Shaping a minibinder against a nicotinamidase-related amidase

The binder covered a surface of mixed character on a nicotinamidase-related amidase from Bacteroidota, where short helices and loops placed valines and tyrosines among charged side chains. The structures were computed, and every verdict on binding came from a prediction about the interface rather than from a measurement.

Target sequence: METTEALIIVDMQKVAFTVPRYNAENVIQRIAALAEKFRRHNKKVIFIQHNGVVDNYCFPNTKEWEIVDELPVHPEDIVVEKLANDSFYKTNLQELLTKHGIEKLYFTGCASDYCVDTTIKSALSKDYDITVVSDCHTTADRPHCSAKTLIDFHNWLWADMTQTKYKIKVIPASEILF

Starting binder, 69 residues: MIDTSKLTPEEQERFEREKAAAARLMAERGINVDADEAARKLIALIDKPGELERALRILRRIAQGRPLL

Here is the predicted structure of the unmutated complex.
């Protein structure tokens, strides 16, 4: 069985949803459905789980650190711990992707303007074939900027970024076809 | 209403003080988060007395306008 594609689910942890996030319930449901679609087609599902030790919160093995119940981790899924915004920084993510022959990455999760954005840009610089799932990431309101505006801005920005090996594609979950 | 039944009486008093302090800081900084609702969700995550400090640390981070993941 050969797979070149993975779904990346960034930081969908309980602490993230203790404040309002734009369209949170629908985003979570879309990610859950998309993960099941990837599993049905023998594609990898990779969860990125943030360890918040540097910022002194969200410690491993606490309730708030757990991935939301609506996104159960299956036995064939991969979980990668990170300490920074960039999911590649000092993690085994790139090593795992290479081991499995994965070149195409589909990004989802939170926050749109932090770990999701940082990880997408890191992946772009590493020549991955990136699809951002435009309705499967979310964030909270920031000082002086709404969550909705941040989501819309980042979807526009990523679609316009200068290509490396591949041009970033930004499409909704419903347009992902295997 | 916030369910504080998992907290000792001392923890309940501290929780109310810290929630009030967080609400005041949010107002001063223009943080558009309902302090009561955030506190309710955080308390729901603790399992036992003695874990309140983790919840309060996160509440303070929210009140400072710092992101959660």
């Amino acid at each position: 069985m050969e797979t070149t594609e993975a779904l990346i689910i960034v930081d969908m942890q309980k602490v993230a949803f203790t404040v309002p996030r734009y369209n949170a319930e629908n985003v979570i449901q879309r990610i859950a459905a998309l993960a099941e679609k990837f599993r049905r087609h023998n594609k990898k599902v990779i969860f990125i789980q943030h360890n918040g030790v540097v910022d002194n919160y969200c410690f491993p093995n606490t309730k708030e650190w757990e991935i939301v119940d609506e996104l159960p981790v299956h036995p064939e899924d991969i979980v990668v711990e990170k300490l920074a915004n960039d999911s590649f920084y000092k993690t085994n993510l790139q090593e795992l992707l290479t081991k499995h022959g994965i070149e195409k990455l589909y990004f989802t999760g939170c926050a749109s303007d932090y770990c999701v954005d940082t990880t997408i840009k890191s992946a772009l610089s590493k020549d991955y074939d990136i699809t951002v799932v435009s309705d499967c990431h979310t964030t909270a309101d920031r000082p002086h900027c709404s969550a909705k505006t941040l989501i819309d801005f980042h979807n526009w920005l990523w679609a316009d970024m200068t290509q490396t090996k591949y041009k970033i594609k930004v499409i909704p979950a419903s347009e992902i076809l295997f | 209403m916030i369910d504080t039944s998992k907290l000792t009486p001392e923890e309940q008093e501290r929780f109310e003080r810290e929630k009030a302090a967080a609400a005041r800081l949010m107002a001063e900084r223009g943080i558009n988060v309902d302090a009561d609702e955030a506190a309710r969700k955080l308390i729901a995550l603790i399992d036992k007395p003695g874990e309140l400090e983790r919840a309060l640390r996160i509440l303070r981070r929210i009140a400072q306008g710092r992101p959660l993941l």

The binder's second helix lay against the target's Lys14, Thr18, Lys63 and Glu64. Its third helix crossed Val15, Val19 and the stretch from Asp55 to Glu64, and its tail reached toward His50 and Arg21. Each round made one swap in the reference, the best design so far, and compared the result with it.

Round 1 tried A38E, and predicted binding was much weaker. Ala38, in the second helix, had only grazed the target's Thr18. The glutamate pressed against the target's Val19 and hydrogen-bonded to its backbone, while the binder's Val33 lost its hold on that valine. A charged group had probably intruded on a nonpolar contact, at a cost that neither the hydrogen bond nor a salt bridge gained elsewhere could repay.

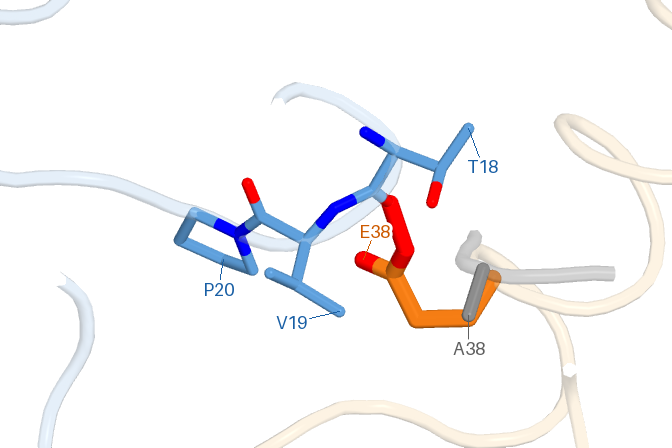
A38E beside the target's Thr18, Val19 and Pro20, with the old side chain gray, the new one orange and target residues blue. Throughout, dashed lines are the polar contacts of just the one model drawn; the description keeps to bonds found in a majority of the models.

The L68Y swap of round 2 made the binder far less likely to bind, by the model. Leu68, in the tail, had nestled against the target's Val15, Val19 and Tyr57, with its backbone hydrogen-bonded to Arg21. Tyrosine lost Val19 and Arg21 and took up a backbone bond to Tyr57, while the neighboring Leu69 lost its own. The larger ring seemed to have shifted the tail, and new contacts elsewhere did not compensate.

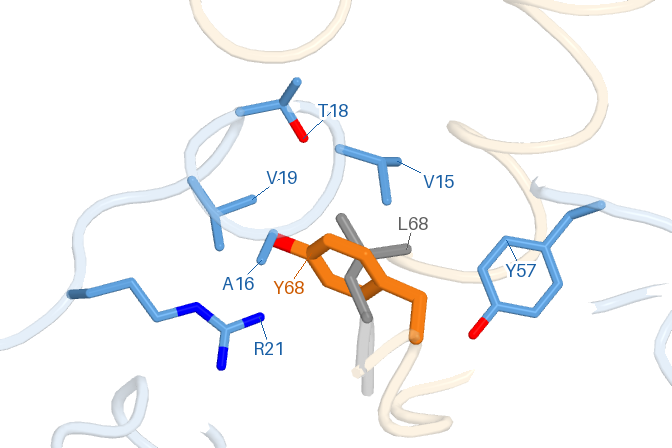
L68Y among the target's Val15, Val19, Arg21 and Tyr57.

In round 3, L42N weakened predicted binding. Leu42, in the second helix, had rested on the target's Thr18, and asparagine kept that contact and added a hydrogen bond. An amide held against a surface gives up bonds to water, so the new bond may not have covered its cost.

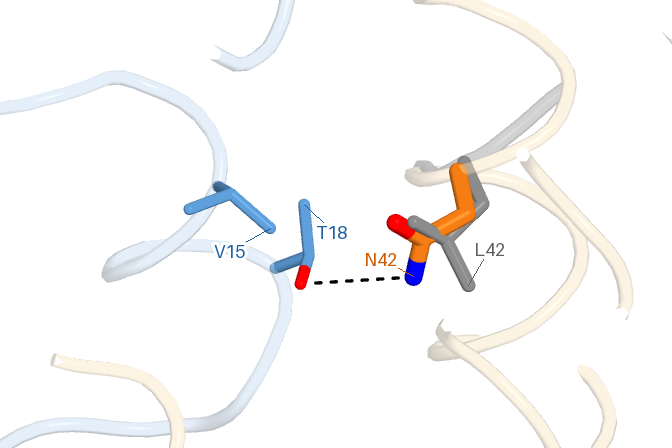
L42N near the target's Val15 and Thr18.

With G65A in round 4, the model judged binding less likely. Both glycine and alanine merely brushed the target's Pro143, so the contacts offered no explanation. Glycine can adopt backbone angles that strain other residues, and the loop after the third helix may have needed that freedom.

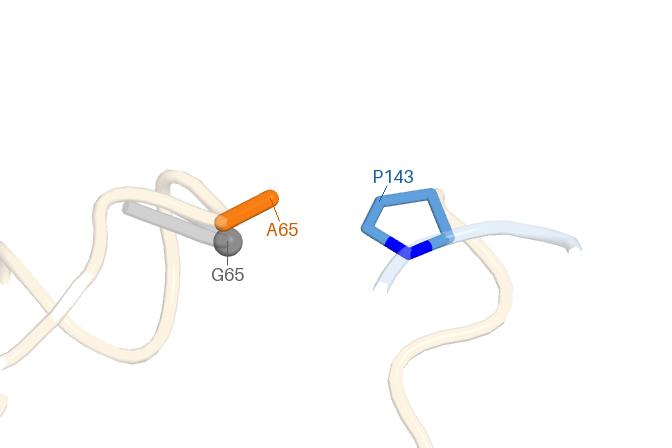
G65A next to the target's Pro143.

Round 5 brought L68F, and predicted binding was weaker. Phenylalanine kept all of leucine's contacts, including the backbone bond to the target's Arg21, and also reached Ala16. Touching more of the target did not mean fitting it better, and a rigid, flat ring probably suited this space less well than a branched chain.

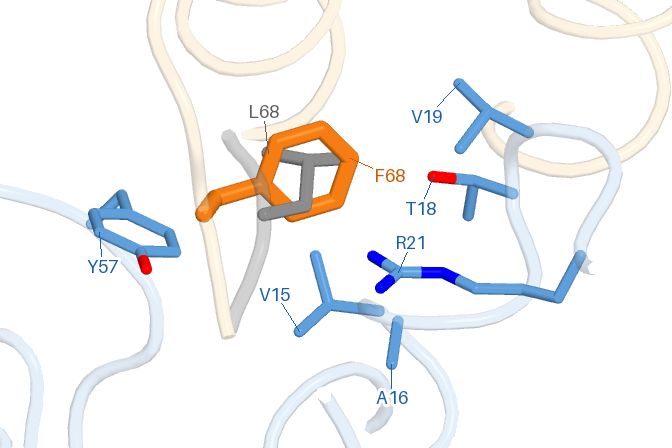
L68F with the target's Val15, Ala16, Val19, Arg21 and Tyr57.

V33R, in round 6, left the design less likely to bind, by the model. Val33, in the loop before the second helix, had leaned on the target's Val19. Arginine did so too, but brought its positive charge close to the target's Arg142, and repulsion was the likely penalty.

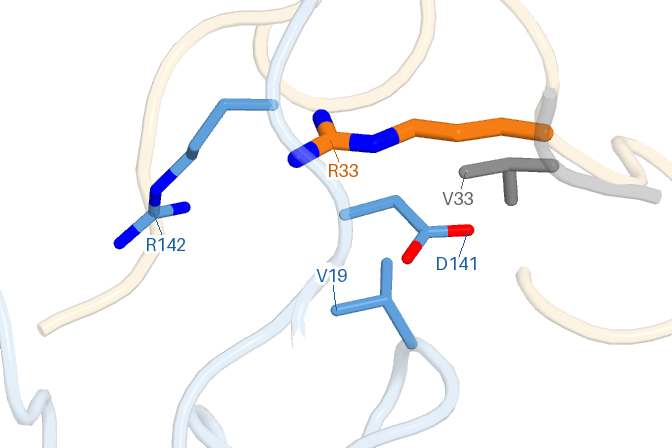
V33R near the target's Val19, Asp141 and Arg142.

Round 7 tested G65Q, which lowered predicted binding. Glutamine settled against the target's Pro143, which glycine had hardly reached. Since both a small and a longer side chain had now fared worse here, the loop's backbone shape plausibly mattered more than the added contact.

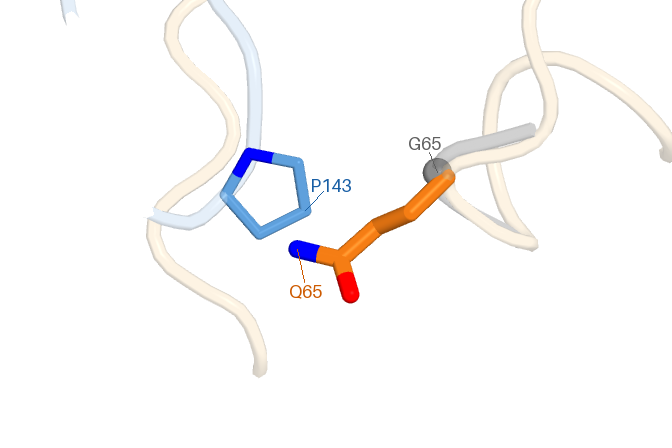
G65Q beside the target's Pro143.

After L42S in round 8, predicted binding was about the same, and the reference stayed. Serine made no lasting contact with the target's Thr18. Elsewhere the binder's Asp47 gained a salt bridge to the target's Lys63, while the binder's Leu45 and Ile58 each lost a contact. Leucine thus appeared dispensable, and serine may have escaped asparagine's penalty by keeping its polar group off the surface.

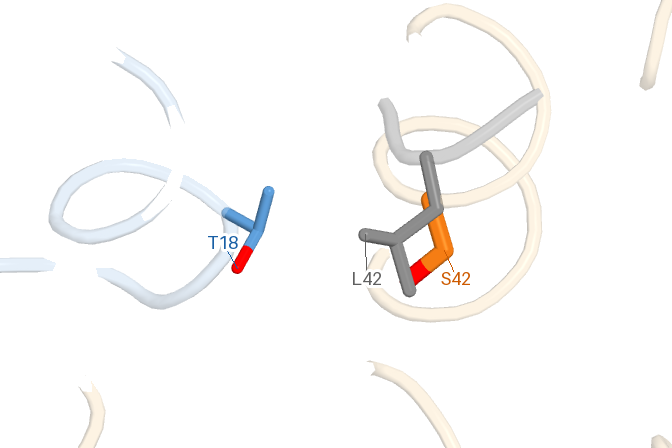
L42S opposite the target's Thr18.

Round 9 made the swap L69Y, and by the model the binder was less likely to bind. The terminal leucine had tucked among the target's Asp11, Gln13, Val15, Ala16 and His50, with backbone bonds to Arg21 and Tyr57. Tyrosine lay against His50 and Tyr57 and hydrogen-bonded to His50 and Asp55, but gave up the other four packing partners and the backbone bond to Tyr57. New polar bonds apparently could not replace a snug fit.

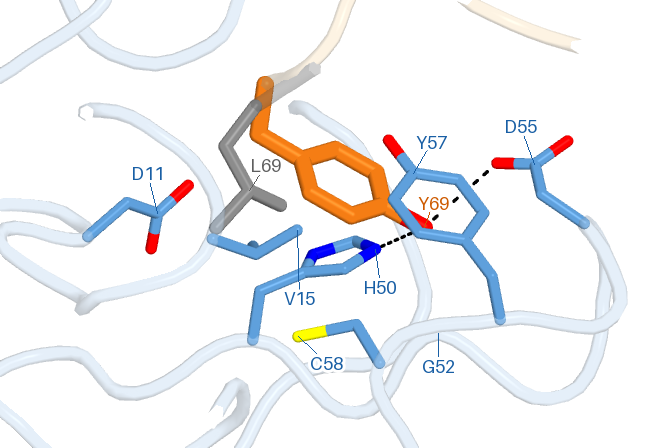
L69Y among the target's Asp11, Val15, His50, Asp55 and Tyr57.

Predicted binding fell with D47Q in round 10. Asp47, in the loop between the second and third helices, had touched the target's Lys63, whereas glutamine found no regular partner. Despite contacts gained elsewhere, removing a negative charge near that lysine may have cost some attraction.

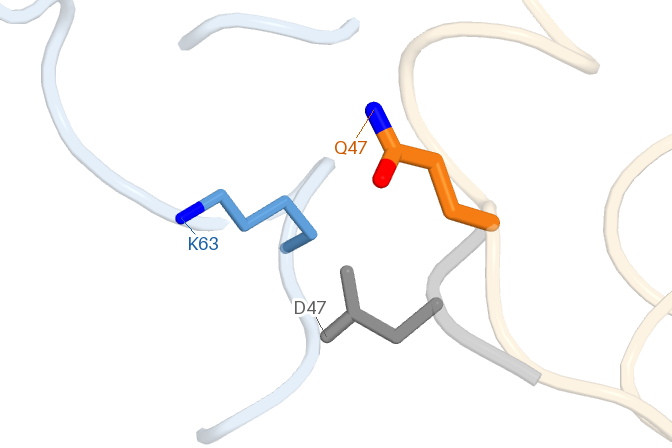
D47Q near the target's Lys63.

Round 11 tried L68I, which left predicted binding essentially unchanged and the reference in place. Isoleucine lost the target's Val19 but retained Val15, Tyr57 and the backbone bond to Arg21. Together with the two aromatic swaps, this suggested that a compact aliphatic shape mattered more here than the Val19 contact itself.

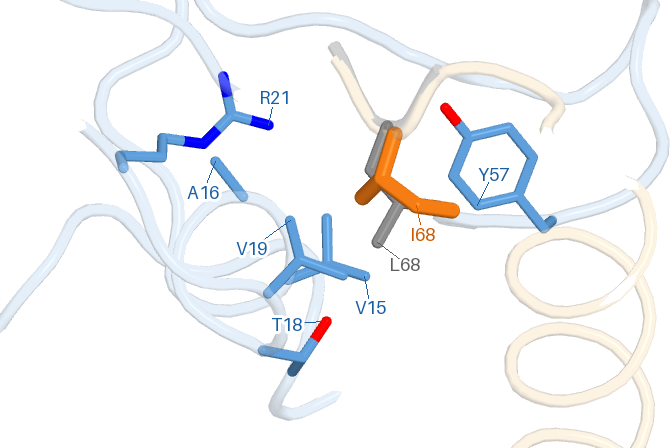
L68I among the target's Val15, Val19, Arg21 and Tyr57.

In round 12, A55V made the design more likely to bind, by the model, and it became the reference. Neither alanine nor valine at this third-helix position held a contact with the target. The neighboring Arg54, however, now lay against the target's Glu64, its salt-bridge partner. The effect was presumably indirect, perhaps through the way the helix sat within the binder.

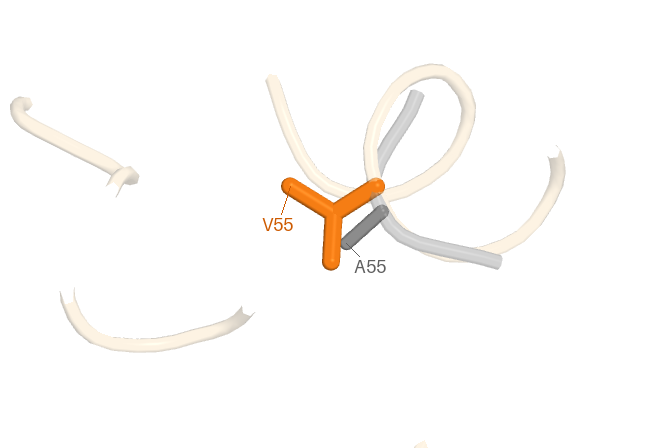
A55V, with no target residue close enough to be drawn.

Round 13 added L45F to the design carrying Val55, and predicted binding was stronger, so both swaps went forward. Leu45, in the second helix, had lain against the target's Lys14, Lys63 and Glu64. Phenylalanine kept all three and reached Thr18, while the binder's Lys41 gained a hydrogen bond to the backbone of the target's Phe17. Lysine and glutamate have nonpolar stems beneath their charged tips, and the broad ring probably covered these more fully.

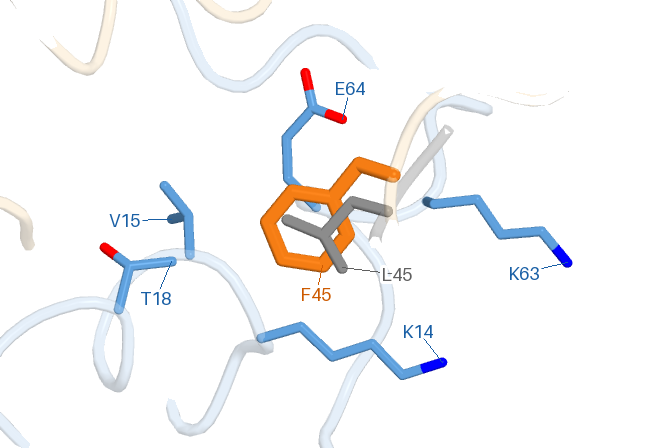
L45F with the target's Lys14, Thr18, Lys63 and Glu64.

The swap in round 14 was D47W, and the model rated binding less likely. Asp47 had no persistent target contact in this reference, and tryptophan made none, so the contacts did not account for the drop. As with glutamine, the loss of a negative charge near the target's Lys63, or a change in loop shape, could have been responsible.

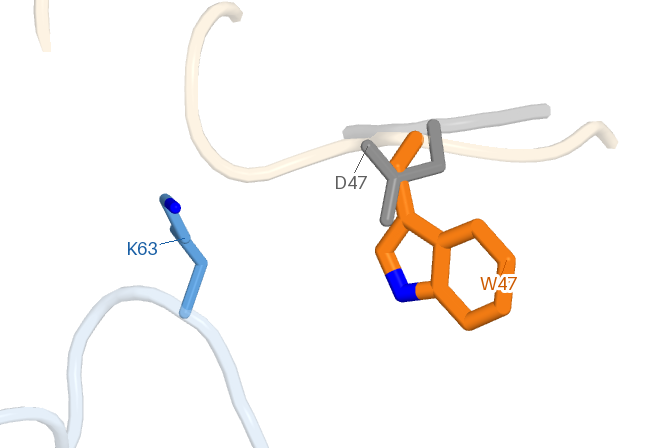
D47W near the target's Lys63.

E37D, in round 15, made no appreciable difference to predicted binding and was not kept. Neither acid engaged the target from this spot in the second helix. The binder's Lys41 lost its bond to the backbone of the target's Phe17, which suggested that this bond contributed little.

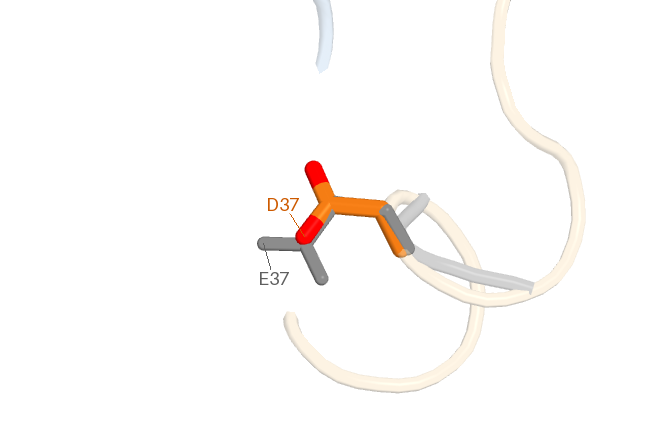
E37D, with no target residue near enough to be shown.

Round 16 tried F45E, and predicted binding dropped sharply. Of the ring's four target partners, glutamate kept only Lys63, and the binder's Leu68 also slipped off the target's Val19. Two nearby lysines might have seemed to invite an acid, but this site evidently rewarded nonpolar coverage, and the target's Glu64 may have repelled the new charge.

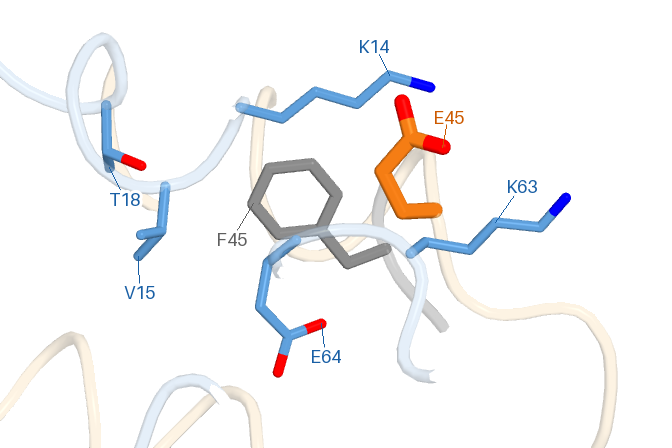
F45E with the target's Lys14, Thr18, Lys63 and Glu64.

The best design was therefore the one from round 13, carrying A55V and L45F. By the model it was far more likely to bind than the starting design, and its interface was predicted with confidence.

Final binder: MIDTSKLTPEEQERFEREKAAAARLMAERGINVDADEAARKLIAFIDKPGELERVLRILRRIAQGRPLL

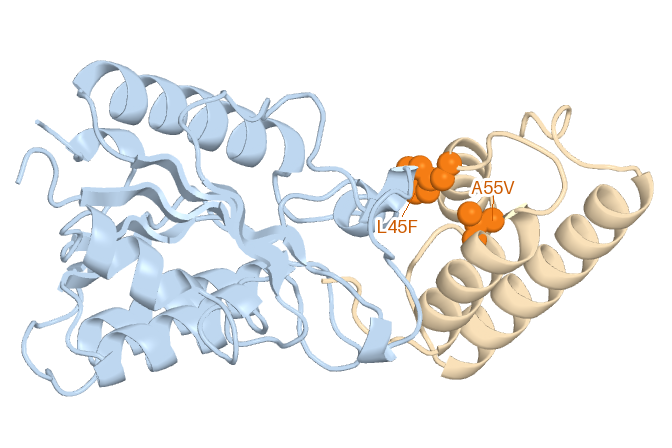
The final complex, with the target pale blue, the binder pale orange and the side chains that differ from the start shown as orange spheres.

The predictions favored a binder with well-fitted nonpolar side chains at both ends of the interface. Position 45 did best with phenylalanine spread across the target's Lys14, Thr18, Lys63 and Glu64. The tail preferred leucine or isoleucine at 68, against the target's Val15 and Tyr57, and leucine at 69, with both backbones bonded to the target's Arg21. Between them, the binder's Ile58 and Ile62 covered the target's valines and its Arg54 paired with the target's Glu64, although these three were never varied. Supporting positions favored valine at 33 and 55, alanine at 38, aspartate at 47 and glycine at 65, while 42 accepted leucine or serine.

The predictions counted against aromatic rings at 68 or 69, an acid at 38 or 45, a positive charge near the target's Arg142, asparagine at 42 and a side chain at 65. On this surface, an extra hydrogen bond was generally a poor exchange for a well-fitted nonpolar side chain.